The target is an IreB family regulatory phosphoprotein from Bacillota: MDLTPQERQVLEVVFTALQERGYDPARQLAHFLVTGEPAYITAHRGARTQAQRLDRVRLVEALVRAYLEPQFRPSSSGNDSPHEGGRAGSG

The starting binder is a nanobody, numbered sequentially along its chain: QVQLQESGGGLVQPGGSLRLSCAASGLIPGDNAMSWYRQAPGKERELVATTIRRSGSTQYADSVKGRFTISRDNAKNTVSLQMNSLKPEDTAVYYCNLDILGSPTAGDYWGQGTQVTVSS

Predicted starting complex, target first:
Amino acid sequence: MDLTPQERQVLEVVFTALQERGYDPARQLAHFLVTGEPAYITAHRGARTQAQRLDRVRLVEALVRAYLEPQFRPSSSGNDSPHEGGRAGSG
Amino acid sequence: QVQLQESGGGLVQPGGSLRLSCAASGLIPGDNAMSWYRQAPGKERELVATTIRRSGSTQYADSVKGRFTISRDNAKNTVSLQMNSLKPEDTAVYYCNLDILGSPTAGDYWGQGTQVTVSS
């Protein structure tokens, strides 16, 4: 599930505007995505208006899939061999 | 209403120093960034320095690092820019900016500007 071109463009505007003002862009975006409150995003460079164009649920879903699915995808041919570490075994 | 007032601009010889000050009035809650920008004739406005309330961290344009120092007094809602070793290319109108997030007064606020001229 890839970001749309519009989502990529909006995120670039928002991220760089926050970064220019010294904010942590990831922190501010997380607060906005969780709450929907546009005041977490700077008005600088029109970023607050641009952020409101995002479908927050779709965006969060895309980001979660991009981060988590590769980590939990079943191996198709490699060995994810469980090492039998018996339960009580300590090294 | 949030209002910004700059002061401290003027004429100075190369190598000299000036201290700009910006006082913000009104309700300024929550996290915010205070910055100085400058604009020379015929050029686009550029970031000079910024400081953020939450972390106290600062950022500087490469052209002013080591010569300029931004500081803020949160109790007085005042930001200052100490400008040392001034050069003719520092000549510009300097603008104070206040960027407020996460509150009813959230917004991007600008002062009217103060002229700095570096000339012999």

All structures and outcomes here come from computational prediction of the binding interface, not from measurement.

The first candidate, S35G + I52N, gives a large predicted gain. In CDR2, I52 packed against the target's G22 and Y23; N52 stays against G22 and hydrogen-bonds to the backbone of R21 and G22. An amide plausibly suits this exposed backbone better than a hydrocarbon does. Position 35 only grazes the target's R21, before and after. Elsewhere, the binder's Y37 and L47 reach the target's H44 and its T50 hydrogen-bonds to R21, while its D99 and D108 lose their salt bridges to R21. The swaps share the credit, and this candidate becomes the reference, the design on which further swaps are made.

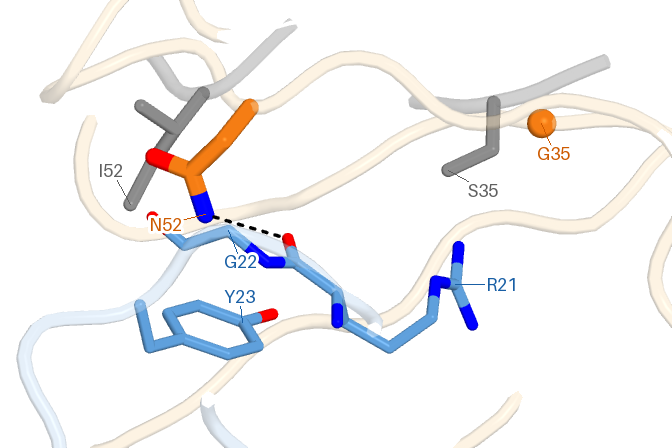
I52N and S35G beside target R21, G22 and Y23, with old side chains gray, new ones orange and target residues blue. Each close-up shows one of several predicted models, with close polar atoms joined by dashes; the discussion ignores those that don't recur across predictions.

D31V + N52F brings a large predicted loss, with no reliable binding pose. D31, in CDR1, only brushed the target's Y23, R27 and Q28. Phenylalanine cannot make the side-chain hydrogen bonds of N52, which may be the greater cost.

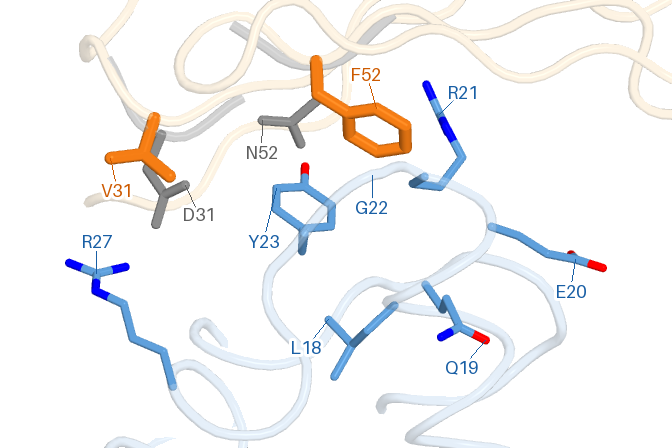
N52F and D31V laid onto the reference pose, near target R21, G22, Y23 and R27.

For D31E + N97W, the result is a large predicted loss. E31 now packs on the target's Y23, but in CDR3, W97 merely rests against the target's R21, where N97 made a hydrogen bond. The binder's A33 and T50 also lose contacts with R21, and its L47 leaves H44. The bulky ring may disturb the polar setting around the arginine.

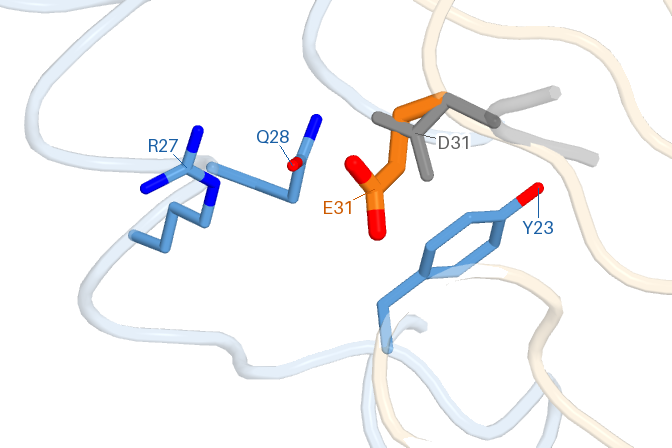
D31E beside target Y23, R27 and Q28.

A large predicted loss follows G35T + A106L. T35 still hardly touches the target's R21, while CDR3 residue 106 trades a glancing contact with A39 for a backbone hydrogen bond to R48. The binder's D99 regains its salt bridge, but its A33, L47 and T50 lose contacts with the target's Y23, H44 and R21, respectively. The added bulk may shift the fit.

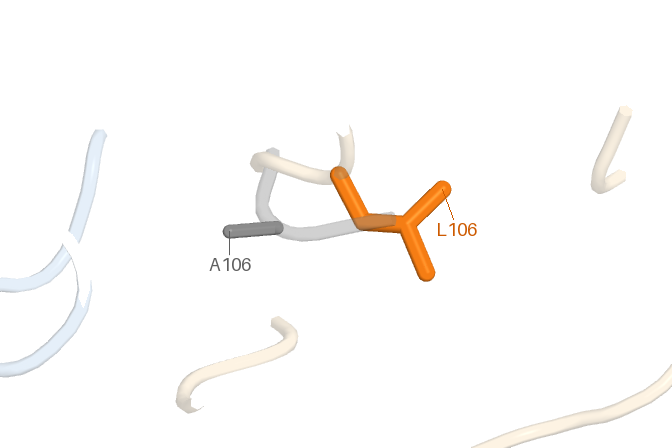
A106L, with the old binder laid onto the new pose and no target residue near enough to draw.

D31F + N97P + A106P + D108T produces a large predicted loss and cannot be placed confidently on the target. The swaps remove N97's hydrogen-bonding amide from the target's R21 and replace D108, which lay against A43. The prolines may also distort CDR3.

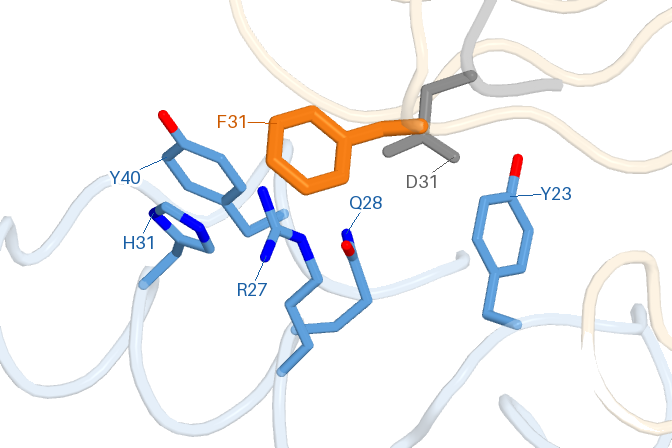
D31F near target Y23, R27, Q28, H31 and Y40.

With S55F + N97T + D99F + L101R comes a large predicted loss and no dependable pose. In the reference, S55 hydrogen-bonds to the target's G22 backbone, N97 to R21, and D99 to Y23 and T42, while L101 lies against Y23, Q28, I41 and T42. Putting rings at polar positions and a charge at a packing position probably mismatches both.

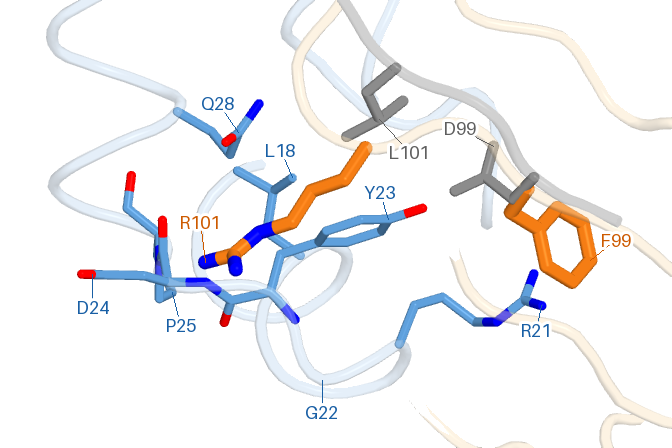
L101R and D99F laid onto the reference pose, near target R21, G22, Y23 and Q28.

R54S + D99G shows a large predicted loss, and its pose is uncertain. Removing the binder's R54 should ease repulsion from the target's R27. Any such relief is apparently outweighed, perhaps because G99 has no side chain to link the target's Y23 and T42.

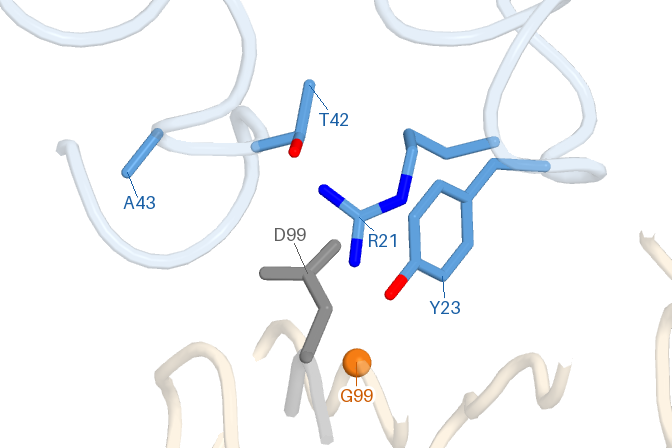
D99G beside target R21, Y23, T42 and A43.

The candidate N32P + N52T + D99S + L101Y registers a large predicted loss, without a credible pose. N32 had little contact, just skimming the target's Y23. T52 and S99 remain polar but may be too short to reach their predecessors' partners, and Y101 may crowd the space that leucine filled.

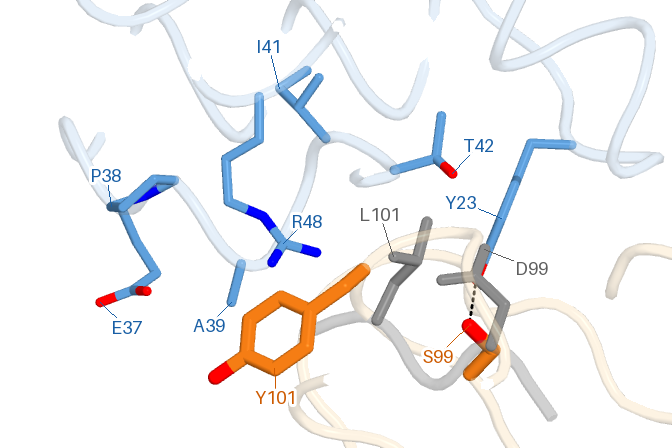
L101Y and D99S near target Y23, A39, I41 and T42.

D31E + D99P + I100V + A106S also yields a large predicted loss and no trustworthy pose. The binder's D31, I100 and A106 touched the target only lightly. Suspicion therefore falls on P99, which lacks both a carboxylate and a backbone NH for bonding around the target's Y23.

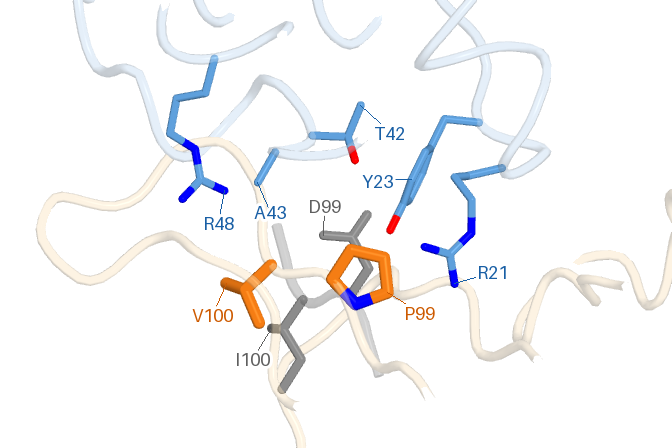
D99P and I100V laid onto the reference pose, near target R21, Y23, T42, A43 and R48.

The outcome of N97V + D99S + L101D + G102S is a large predicted loss, with the placement unresolved. V97 cannot hydrogen-bond through its side chain to the target's R21, S99 has less reach, and D101 brings charge where leucine packed. G102 made a backbone-to-backbone hydrogen bond with the target's A39, an approach that a side chain might hinder.

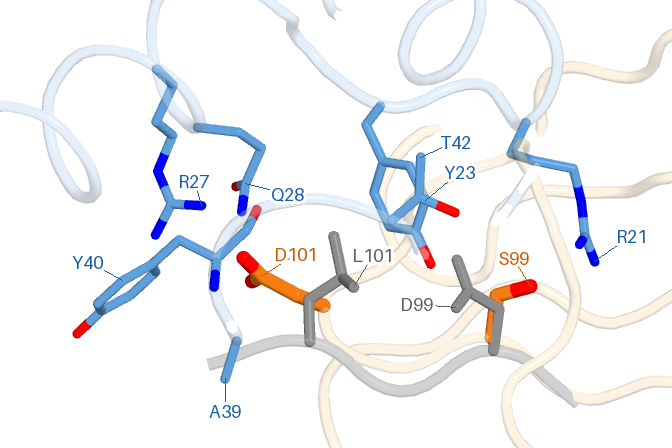
L101D and D99S laid onto the reference pose, near target R21, Y23, Q28, Y40 and T42.

N32W + T50W leads to a large predicted loss, and no convincing pose emerges. N32 was peripheral, but T50, in CDR2, both packed against the target's R21 and hydrogen-bonded to it. Tryptophan is probably too large for that role.

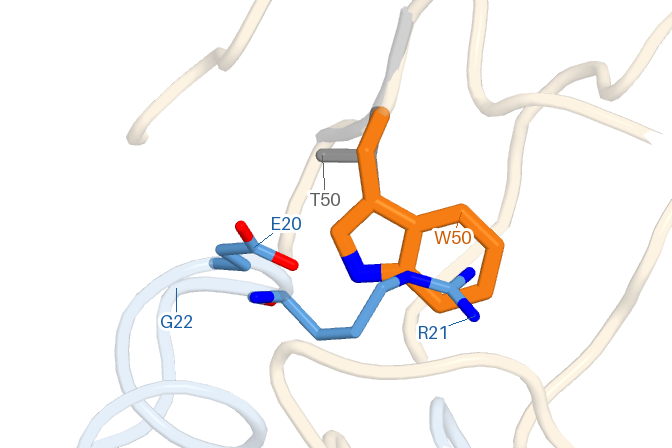
T50W laid onto the reference pose, beside target E20, R21 and G22.

S57E + Q59N + L101E + G102W incurs a large predicted loss and has no reliable pose. In CDR2, S57 grazed the target's G22, while Q59 lay on E20 and bonded to the backbone of Q19 and E20. The CDR3 swaps look more disruptive, charging the packing residue at 101 and placing a bulky ring where the binder's backbone meets the target's A39.

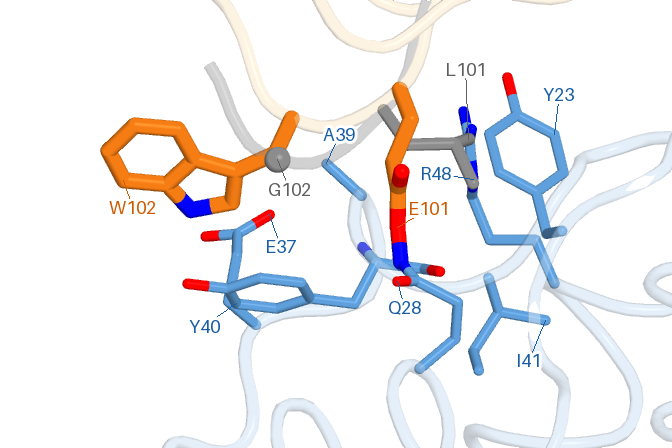
L101E and G102W near target Y23, Q28, E37, A39 and Y40.

For N32V + T50D + N52W + S57M, there is a large predicted loss and no confident placement. N32 and S57 made only marginal contacts. D50 could in principle pair with the target's R21, but W52 gives up the amide that held the R21 and G22 backbone, and may obstruct the approach.

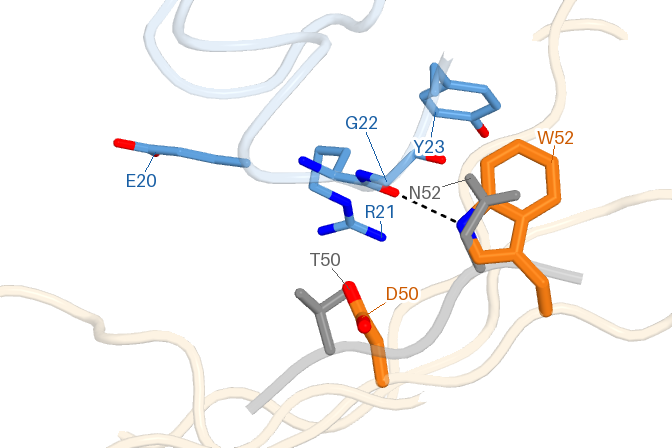
N52W and T50D beside target E20, R21, G22 and Y23.

A large predicted loss accompanies A33F + S57A + D99K + G102R, whose pose is likewise unclear. In CDR1, A33 sat against the target's R21 and Y23, with a backbone hydrogen bond to Y23. F33 may crowd that spot, while K99 and R102 add positive charge near a surface that already carries arginines.

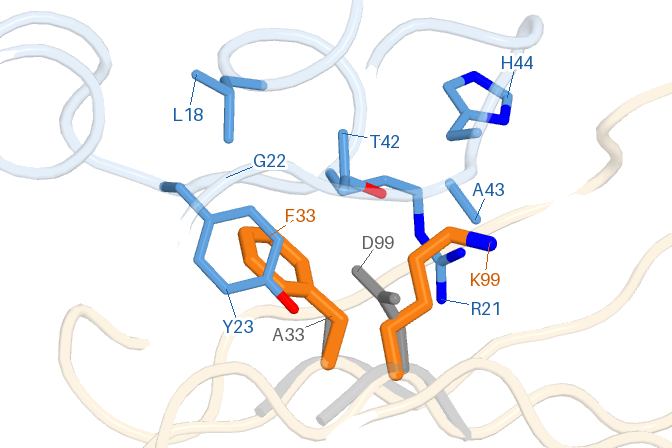
D99K and A33F laid onto the reference pose, near target R21, Y23, T42 and H44.

D99E + I100V gives a clear predicted gain. E99 keeps the hydrogen bonds to the target's Y23 and T42, and now also packs on T42 and bonds to the A43 backbone. An extra methylene seems to carry the same carboxylate further along this target loop. V100 gives up a faint contact with the target's R48; the binder's A33 loses its backbone bond to Y23, and its D108 leaves A43. Neither swap is tested alone, and both pass into the new reference.

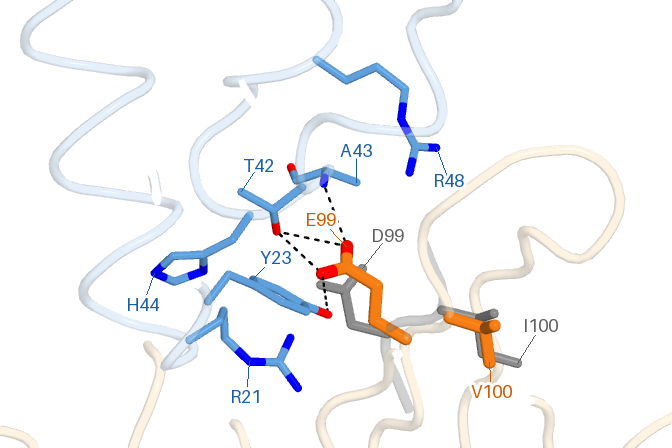
D99E and I100V near target R21, Y23, T42, A43, H44 and R48.

P29S + G56S + Q59G + S103P produces a clear predicted gain. In CDR3, S103 only skimmed the target's E37 and Y40, whereas P103 packs on both and may stiffen the loop. Positions 29 and 56 have no lasting target contact in either form. G59 abandons glutamine's contacts with the target's Q19 and E20, which therefore seem dispensable. The contacts cannot apportion the gain, and all the swaps enter the reference.

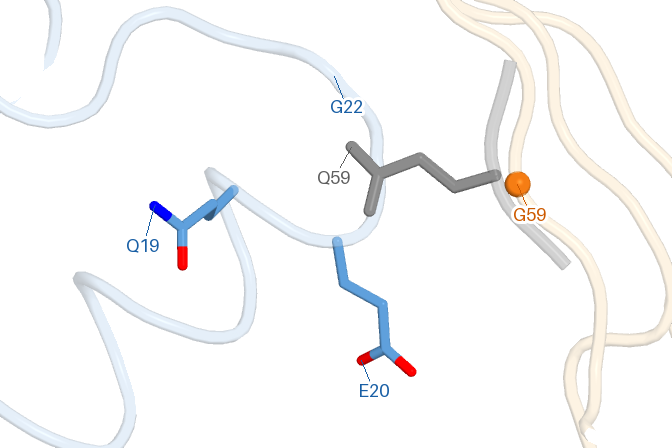
Q59G beside target Q19, E20 and G22.

With A33Y + N97D, the result is a large predicted loss. Y33 still packs on the target's R21 and Y23, but D97 loses asparagine's hydrogen bond to R21 and has no stable contact. The binder's E99 gains a salt bridge to R21, while its Y37 leaves H44 and its L47 leaves R21. The new ring or the new charge may rearrange the arginine's surroundings.

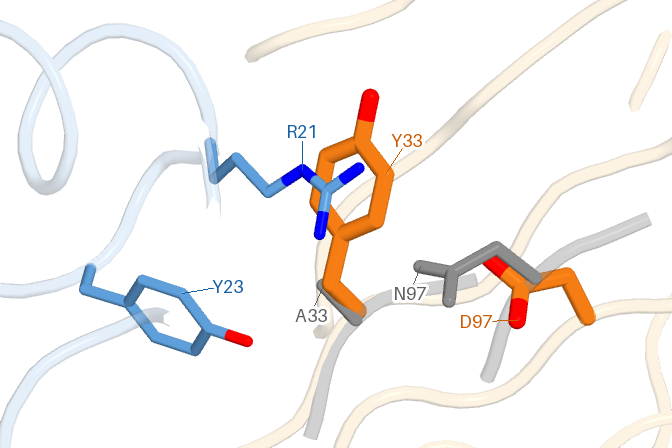
A33Y and N97D beside target R21 and Y23.

N52D + G102Y brings a large predicted loss. D52 scarcely touches the target's G22 and loses the backbone hydrogen bonds, plausibly because a carboxylate cannot donate them as an amide can. Y102 loses the backbone bond to the target's A39. The binder's D31 and A33 also lose packing on Y23 and R21, respectively. Its L47 picks up the target's E20 and its R54 moves away from R27, but these changes do not compensate.

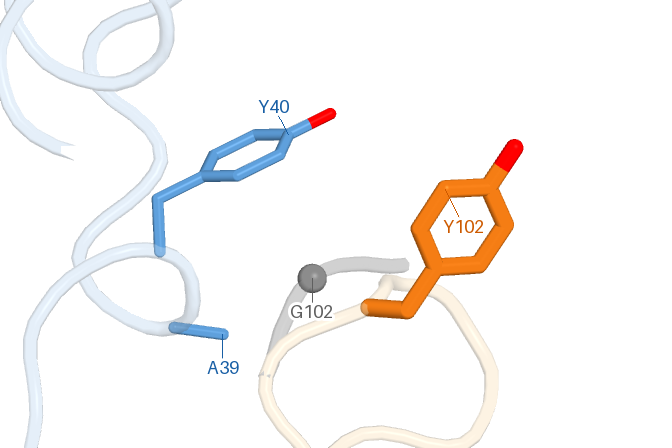
G102Y beside target A39 and Y40.

The best design overall carries P29S + S35G + I52N + G56S + Q59G + D99E + I100V + S103P. It is a large predicted gain over the start, with a confidently modelled interface.

Its sequence is: QVQLQESGGGLVQPGGSLRLSCAASGLISGDNAMGWYRQAPGKERELVATTNRRSSSTGYADSVKGRFTISRDNAKNTVSLQMNSLKPEDTAVYYCNLEVLGPPTAGDYWGQGTQVTVSS

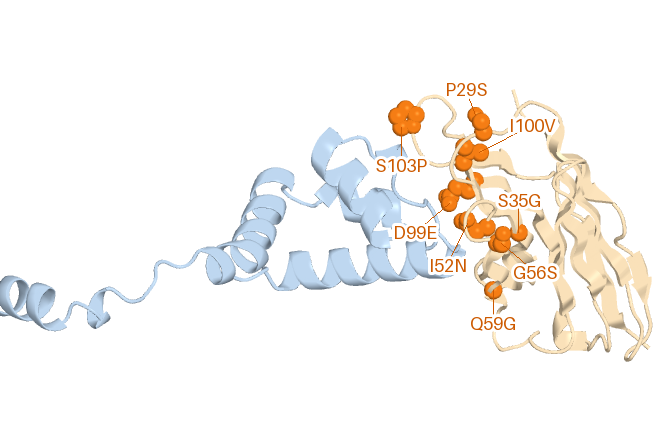
The final complex, with the target pale blue, the binder pale orange and side chains that differ from the start shown as orange spheres.

The predictions favor a binder that encloses the target's R21 to Y23 and reaches across to its E37 to H44 stretch. Around the target's R21, they favor neutral hydrogen-bonding side chains at binder Y37, T50 and N97, with a small A33 and a hydrophobic L47 for packing; Y37 and L47 also hold the target's H44. The target's R21 and G22 backbone suits an amide at binder position 52, supported by S55. In CDR3, the preferred residues are glutamate at 99 for the target's Y23, T42 and A43, leucine at 101 for the patch around Y23 and Y40, glycine at 102 for the A39 backbone, and proline at 103 against E37 and Y40.

Because the swaps came in groups, each preference is an inference. The predictions argue against aromatic bulk at binder positions 33, 50, 52, 97 and 102, against charge at 101, and against giving up the carboxylate at 99. They also discourage pursuing a salt bridge to the target's R21 at the expense of the hydrogen bonds and packing around it.